# Mutations in a minibinder against a bacterial restriction endonuclease

The site on this bacterial restriction endonuclease is a largely helical surface where hydrophobic side chains lie beside charged ones. A binder must cover the former without leaving the latter buried and unpaired. All structures and binding effects here come from computed models of the interface, not from measurement.

Target: MELFDTLTRLASRLESQRELLGTEEVTKNAVIMPIINALGYNVFDPTEVIPEFTADVGVKKGEKVDYAIVVGGEPTILIECKGINTKLDFKHASQLYRYFGVTAARFAVLTNGQQLWFYTDLDSPNKMDSKAFFKFDLYDFDARDVAELSKFGKSVFNLENILANATELKFTQQLGAVLATEVESPSDELVKHLTSKIVLVYRAAMGRGRASGLVVVN

Starting binder: SRRERVRRVMDVAFDAANEFIEENGLSAEEARRLLRILTRAFLEIVDDPEIREDLEEKLEELEQ

Structure prediction before any mutation:
Amino acid sequence: MELFDTLTRLASRLESQRELLGTEEVTKNAVIMPIINALGYNVFDPTEVIPEFTADVGVKKGEKVDYAIVVGGEPTILIECKGINTKLDFKHASQLYRYFGVTAARFAVLTNGQQLWFYTDLDSPNKMDSKAFFKFDLYDFDARDVAELSKFGKSVFNLENILANATELKFTQQLGAVLATEVESPSDELVKHLTSKIVLVYRAAMGRGRASGLVVVN
Amino acid sequence: SRRERVRRVMDVAFDAANEFIEENGLSAEEARRLLRILTRAFLEIVDDPEIREDLEEKLEELEQ
């Protein structure tokens, strides 16, 4: 896997150079731009990657997201960056949330270089979800993580496929939480409870993204 | 033990999913998607290397 090897080498280099990553700007140059480039986008070509992207309306004056990746002529993936020493929190995504609502973007990424948190609008059209559908960790990834990340690559980018996959990841995470609860504290009626919860989650997932607003009900 | 609890929950969950598939006449693609989701959900919570290997093999079969 070319991407897997590239990310492995990047992680190794960053570990040896961690003391040099003292600011957000150094993190952007040394970590985040290499990741964007590894996905096949030319970070030095403003027709592919727009630095300091801003929207005309609906955002705070002077506000900018750090990058917008252009796909099919549209700023499709918004990226907000923090320094590598910043522990990511959804509160750091407020700029992404505003920009997502007023641009043509379909994905938002919050990153500190080590972690990348991916968001879309599975719950409500044009409203960024409050939970990431996929999280990547440069110091803790496997082939499956790389396969998910690679779907955002320039050469293979397909909006419909990524959204379908994001839907599956969302329901996988919801079902995983239910299963973890049963493993830690088995209910007295394990069979009945698992059957009921699996059916409810599956029916919500098989709603196939219709604007029905399907909700898993206990 | 935790390994035994995980194995028990897995057995129950996959049996329930297979029963649901049969009772509702899910297509092969729908069944594969359900089982893939369930397998991936367990991979998110299972740390045991032997159980993880079994789940990864199952997932590979489901992804063709």
């Amino acid at each position: 896997m070319e991407l897997f090897d590239t990310l492995t080498r990047l992680a190794s280099r960053l570990e040896s150079q961690r003391e040099l990553l003292g600011t957000e700007e150094v993190t952007k140059n040394a970590v985040i731009m290499p990741i964007i480039n590894a996905l096949g986008y030319n970070v030095f070509d403003p027709t592919e990657v727009i630095p300091e992207f801003t929207a005309d309306v609906g955002v705070k004056k002077g506000e900018k997201v750090d990058y917008a990746i252009v796909v099919g002529g549209e700023p499709t993936i918004l990226i907000e960056c923090k320094g590598i020493n910043t522990k990511l929190d959804f509160k750091h995504a407020s700029q992404l949330y505003r920009y997502f609502g007023v641009t043509a973007a379909r994905f938002a990424v919050l990153t500190n270089g080590q972690q990348l948190w991916f968001y879309t609008d599975l719950d409500s059209p044009n409203k960024m979800d409050s939970k990431a559908f996929f999280k990547f960790d440069l110091y803790d990834f496997d082939a499956r993580d790389v396969a998910e990340l690679s779907k955002f690559g320039k050469s293979v980018f397909n909006l419909e496929n990524i959204l379908a996959n994001a839907t599956e990841l969302k329901f996988t995470q919801q079902l995983g939480a239910v299963l973890a609860t049963e493993v830690e504290s088995p209910s007295d009626e394990l069979v009945k409870h698992l059957t009921s919860k699996i059916v409810l989650v599956y029916r919500a997932a098989m709603g196939r993204g219709r604007a029905s607003g399907l909700v898993v009900v206990n | 033990s935790r390994r035994e609890r995980v194995r028990r929950v897995m057995d129950v969950a996959f049996d329930a999913a297979n029963e649901f598939i049969e009772e509702n006449g899910l297509s092969a693609e729908e069944a594969r998607r359900l089982l893939r989701i369930l397998t991936r959900a367990f991979l998110e919570i299972v740390d045991d290397p032997e159980i993880r290997e079994d789940l990864e093999e199952k997932l590979e079969e489901l992804e063709q």

The binder has 64 residues in three helices. All mutations are in the binder, and residues numbered above 100 belong to the target.

## F42Y

F42, in helix 2, packs against target L179. With tyrosine here, the design is predicted to be a worse binder than the start, and the mutation is dropped. The variant has no reliable docked position, perhaps because the added hydroxyl fits poorly beside a leucine.

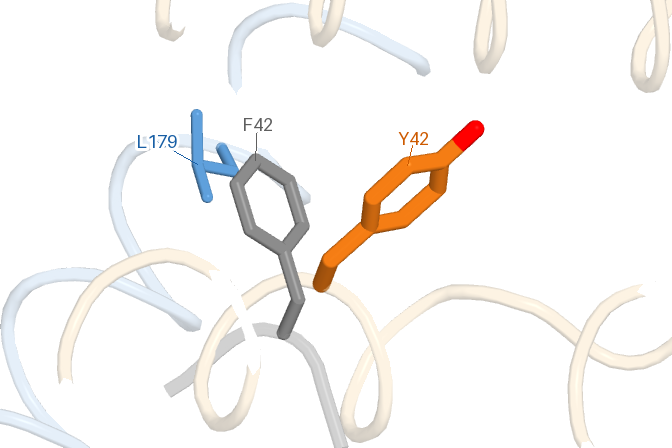
F42Y beside L179, with the old side chain gray, the new one orange and target residues blue. Throughout, dashed lines are the polar contacts of just the one model drawn; a bond that most other predictions lack is treated as absent in the text.

## F20R, R36H and A41G

F20 in helix 1 rests on V199 and Y202. In helix 2, R36 forms a salt bridge with E168, and A41 touches T172 and L175. When these mutations are modeled together, the complex is greatly destabilized, so none is kept. Its geometry is uncertain. Lost charge pairing and a helix-weakening glycine are plausible causes that cannot be separated.

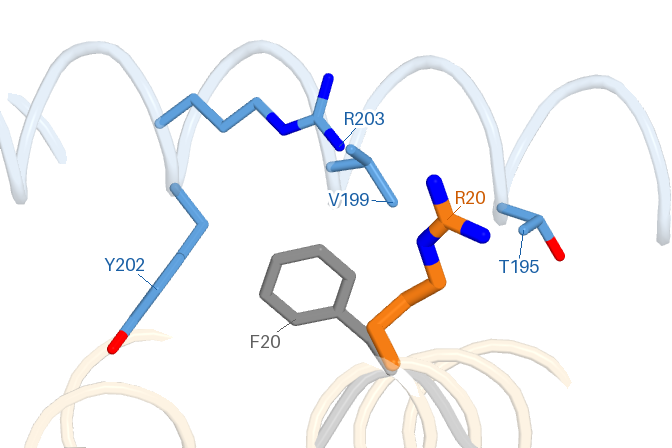
F20R, overlaid on the earlier design's pose, near V199, Y202 and R203.

## N18Y, A41S and E44L

N18 in helix 1 has no stable target contact, A41 touches T172 and L175, and E44 lies against Q173. The variant is expected to bind more strongly and becomes the best design so far. S41 hydrogen-bonds to the T172 backbone while still touching L175, and L44 packs on T172. Y18 forms no lasting contact, and binder L34 loses Y202. The new hydrogen bond and nonpolar packing may both help.

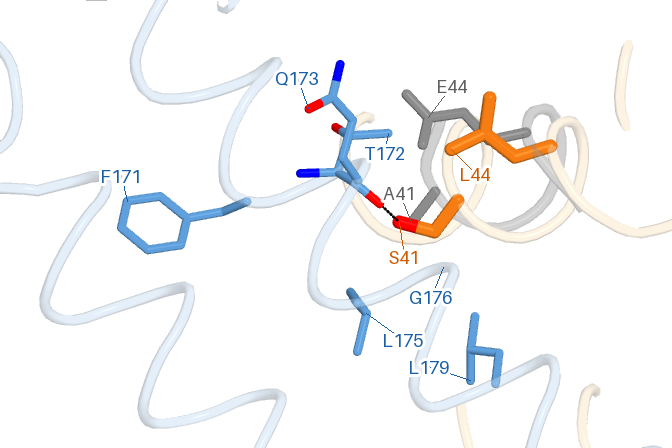
A41S and E44L near T172, Q173 and L175.

## E57A

E57, in helix 3, does not consistently touch the target. Its replacement by alanine is predicted to enhance affinity and is carried forward. A57 makes no steady contact either, although binder E30 gains a hydrogen bond to Y202. The effect is presumably indirect, and the local contacts do not explain it.

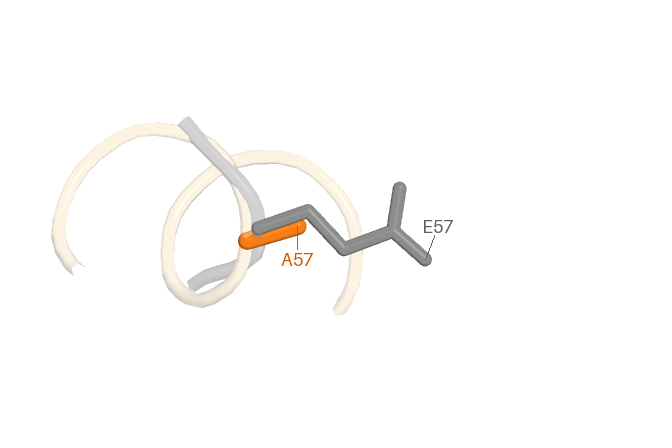
E57A, with no target residue close enough to be drawn.

## R5E

R5, in helix 1, hydrogen-bonds to the V183 backbone, packs on V183 and P186, and pairs with E184. R5E is probably a worse binder according to the model, so arginine stays. E5 only grazes V183 and P186, and binder A17 loses I198. Glutamate cannot donate the hydrogen bond and is likely repelled by E184.

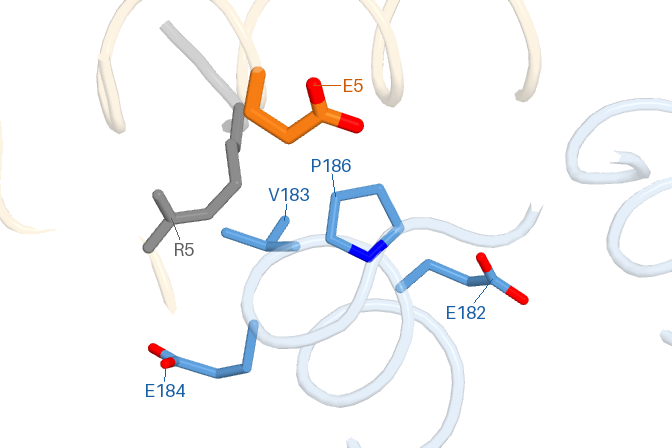
R5E near E182, V183, E184 and P186.

## A17M

A17, in helix 1, touches I198. When A17M is modeled, the complex is essentially unaffected, and the mutation is not adopted. M17 still meets I198. Binder F20, L34 and L44 gain contacts with I198, M206 and Q173, respectively, while A16 loses T195. The larger side chain seems to redistribute packing without net benefit.

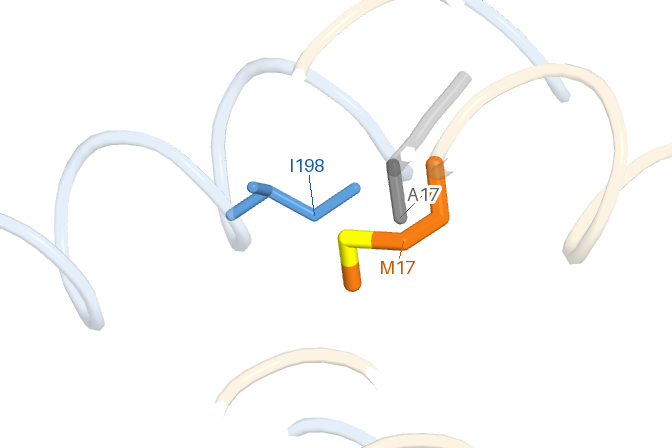
A17M beside I198.

## F20E

F20 lies against V199 and Y202. The F20E variant is expected to bind on par with the best design so far, which keeps phenylalanine. E20 retains V199 and forms a salt bridge with R203. That pairing may offset the lost contact with Y202, along with the lost links from binder A17 to I198, E30 to Y202 and R33 to A164.

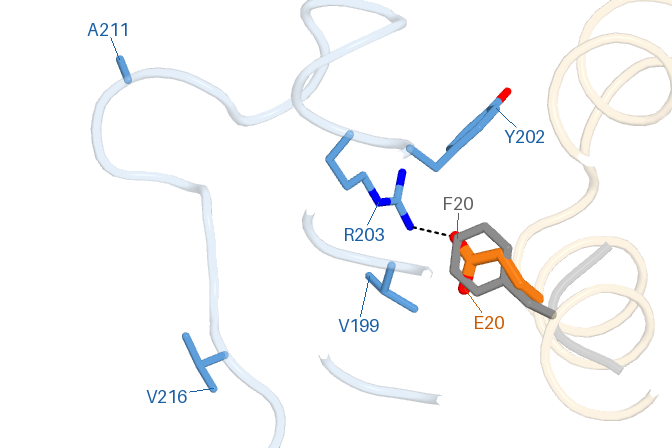
F20E near V199, Y202 and R203.

## S41A

S41 hydrogen-bonds to the T172 backbone and touches L175. Restoring alanine is predicted to reduce affinity, so serine remains. A41 packs on both residues but cannot make the side-chain hydrogen bond. Binder L44 gains Q173, while R33 loses its bond to A164 and R40 its salt bridge with E168. This isolated reversal suggests that the hydroxyl helps seat helix 2.

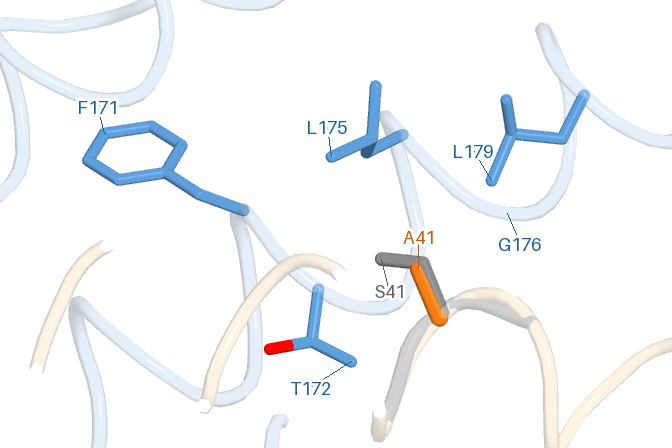
S41A near T172, L175 and G176.

## I37L, R40Q and F42Q

In helix 2, I37 packs on E168, T172 and V201. R40 pairs with E148 and E168 and touches T172, while F42 meets L179. The variant is predicted to be a far worse binder and is set aside. L37 keeps only E168, Q40 and Q42 scarcely reach T172 and L179, and binder R33 loses its A164 bond and its packing on E168. Lost salt bridges and looser packing probably combine.

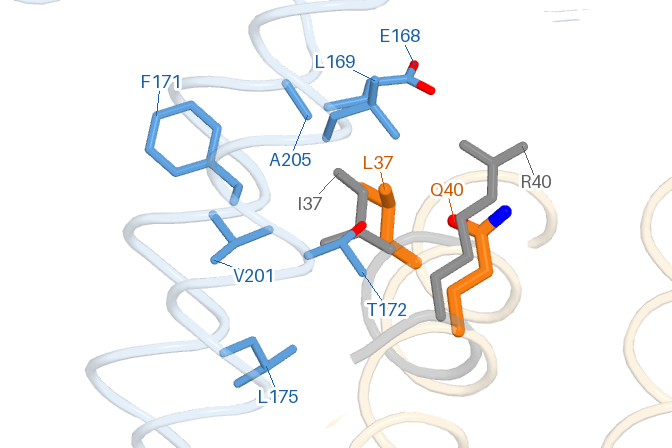
I37L and R40Q near E168, T172 and V201.

## N24K, F42V and E60D

N24 in helix 1 and E60 in helix 3 lack persistent target contacts, whereas F42 packs on L179. When these mutations are modeled, the complex is stabilized, and all three enter the best design so far. D60 forms a salt bridge with R144, while K24 has no steady partner. V42 only brushes L179, but binder V9 now packs there, and I37 gains F171. The charge pair and the repacking may both contribute, though no mutation can be credited alone.

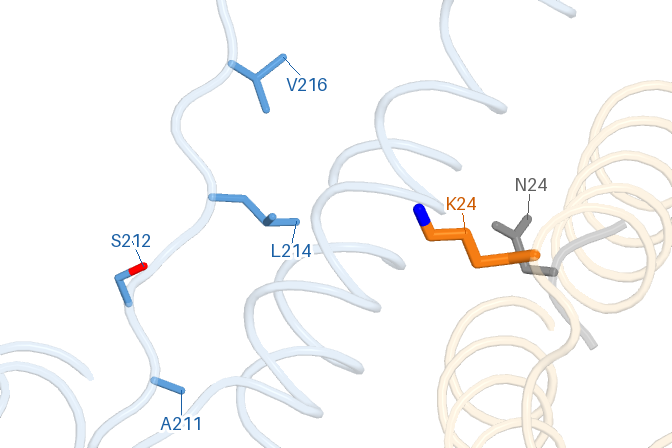
N24K near A211, S212, L214 and V216.

## F20E, I37Y and L38F

F20 contacts V199 and Y202. I37 sits against E168, F171 and V201, and its neighbor L38 against L175 and I198. The variant is expected to bind much more weakly and is discarded. No dependable binding mode emerges. Since F20E alone is about neutral in an earlier design, crowding by the new aromatic rings is the likelier cause.

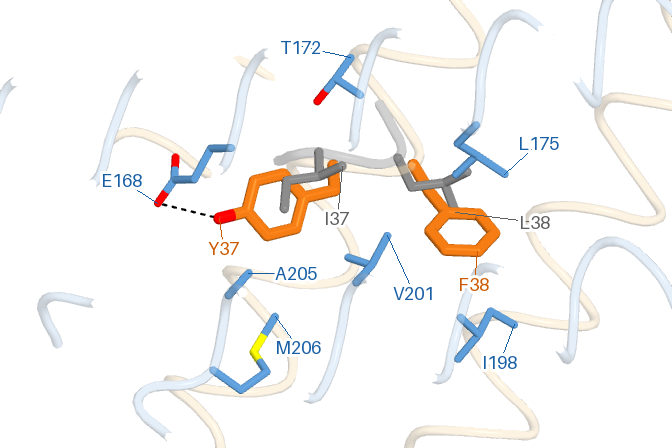
I37Y and L38F near E168, L175, I198 and V201.

## R33E

R33, in helix 2, hydrogen-bonds to the A164 backbone, forms a salt bridge with E168, and packs on E168 and M206. R33E is predicted to reduce affinity sharply and is not kept. E33 holds no stable contact, and binder R2, A17 and I37 lose packing on V183, I198 and F171, respectively. The reversed charge probably turns attraction to E168 into repulsion.

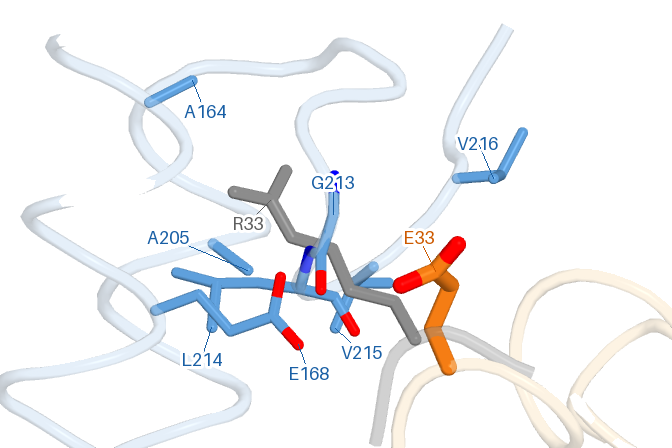
R33E near A164, E168 and A205.

## I37R

I37 packs among E168, F171 and V201. With arginine here, the design is predicted to be a far worse binder, so isoleucine stays. The model cannot place the variant with confidence. Despite the nearby E168, a long, charged side chain probably suits this partly hydrophobic pocket poorly.

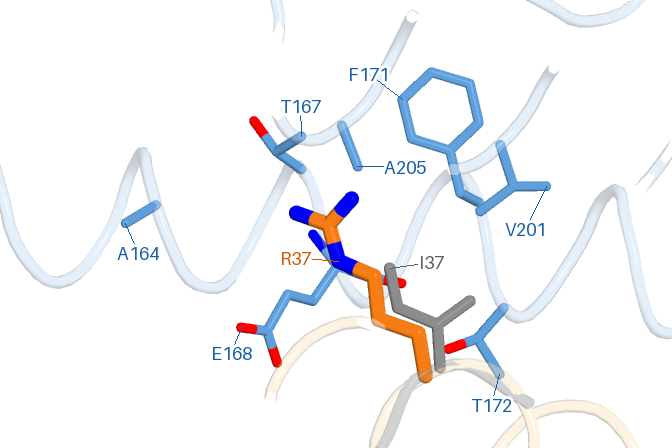
I37R, overlaid on the earlier design's pose, near E168, F171 and V201.

## A16Y, A17Y and L38W

A16 touches T195, A17 touches I198, and L38 packs on L175 and I198. When all three are modeled as aromatics, the complex is severely destabilized, and the set is rejected. The docking is unresolved, but so much added bulk may hold the helices away from the target.

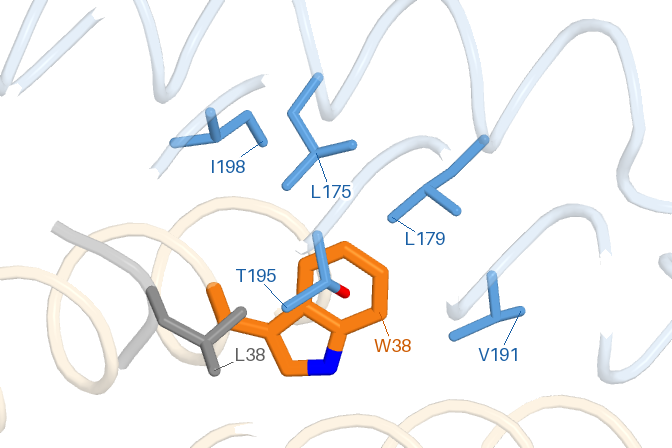
L38W near L175, L179 and I198.

## V9P, L34R and E63D

V9 in helix 1 packs on L179, E182 and V183, L34 in helix 2 touches I198, and E63 in helix 3 pairs with R144. The variant is expected to bind far more weakly than the best design so far and is not retained. Its placement is uncertain. Proline may distort helix 1, arginine brings charge to a hydrophobic contact, and aspartate shortens the reach to R144.

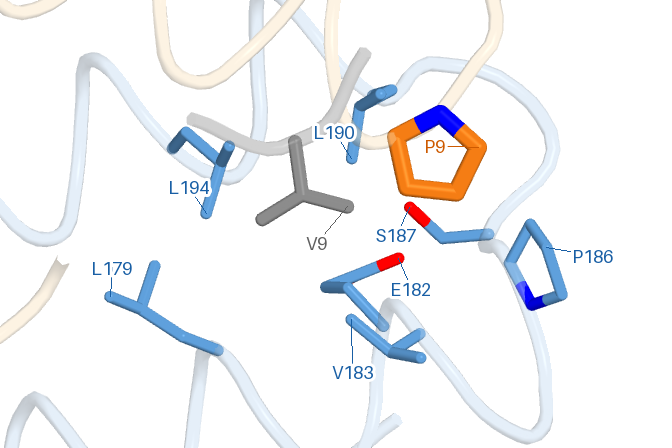
V9P, overlaid on the earlier design's pose, near L179, E182 and V183.

## The final design

The best design overall carries N18Y, N24K, A41S, F42V, E44L, E57A and E60D. It has a confidently modeled interface and is predicted to bind far better than the start.

Final binder: SRRERVRRVMDVAFDAAYEFIEEKGLSAEEARRLLRILTRSVLLIVDDPEIREDLEAKLDELEQ

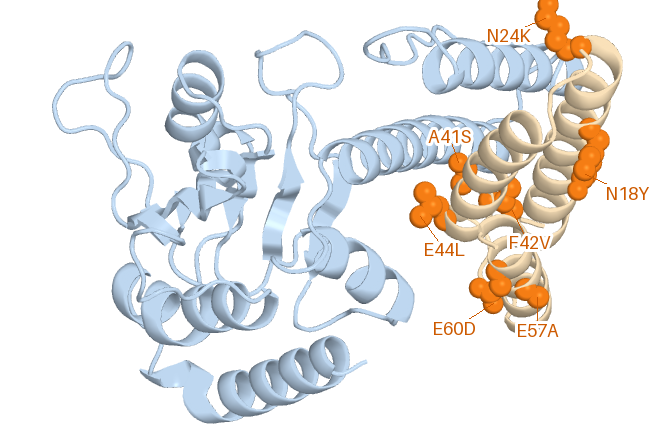
The final complex, with the target pale blue, the binder pale orange and side chains that differ from the start as orange spheres.

## What the target wants from a binder

The predictions favor compact nonpolar side chains along the target's hydrophobic stretch from F171 to V201, supplied by binder V9, V12, A16, A17, L34, I37, L38 and I45. A small hydrogen-bond donor is preferred at position 41, where serine reaches the T172 backbone.

Around this core, they favor complementary charge. Binder R5 near E184 and R33 at E168 have the clearest support, since each also bonds to the target backbone and fares worse as glutamate. R2, R36 and R40 add salt bridges to target glutamates, while E56, D60 and E63 on helix 3 meet R144.

There is some latitude: position 17 tolerates methionine, position 20 glutamate, and position 42 valine, at least alongside other mutations. The predictions disfavor acids at 5 and 33, arginine at 37 and tyrosine at 42. On the weaker evidence of combined mutations, they also argue against aromatic bulk at 16, 17, 37 and 38, and against proline or glycine within the contacting helices.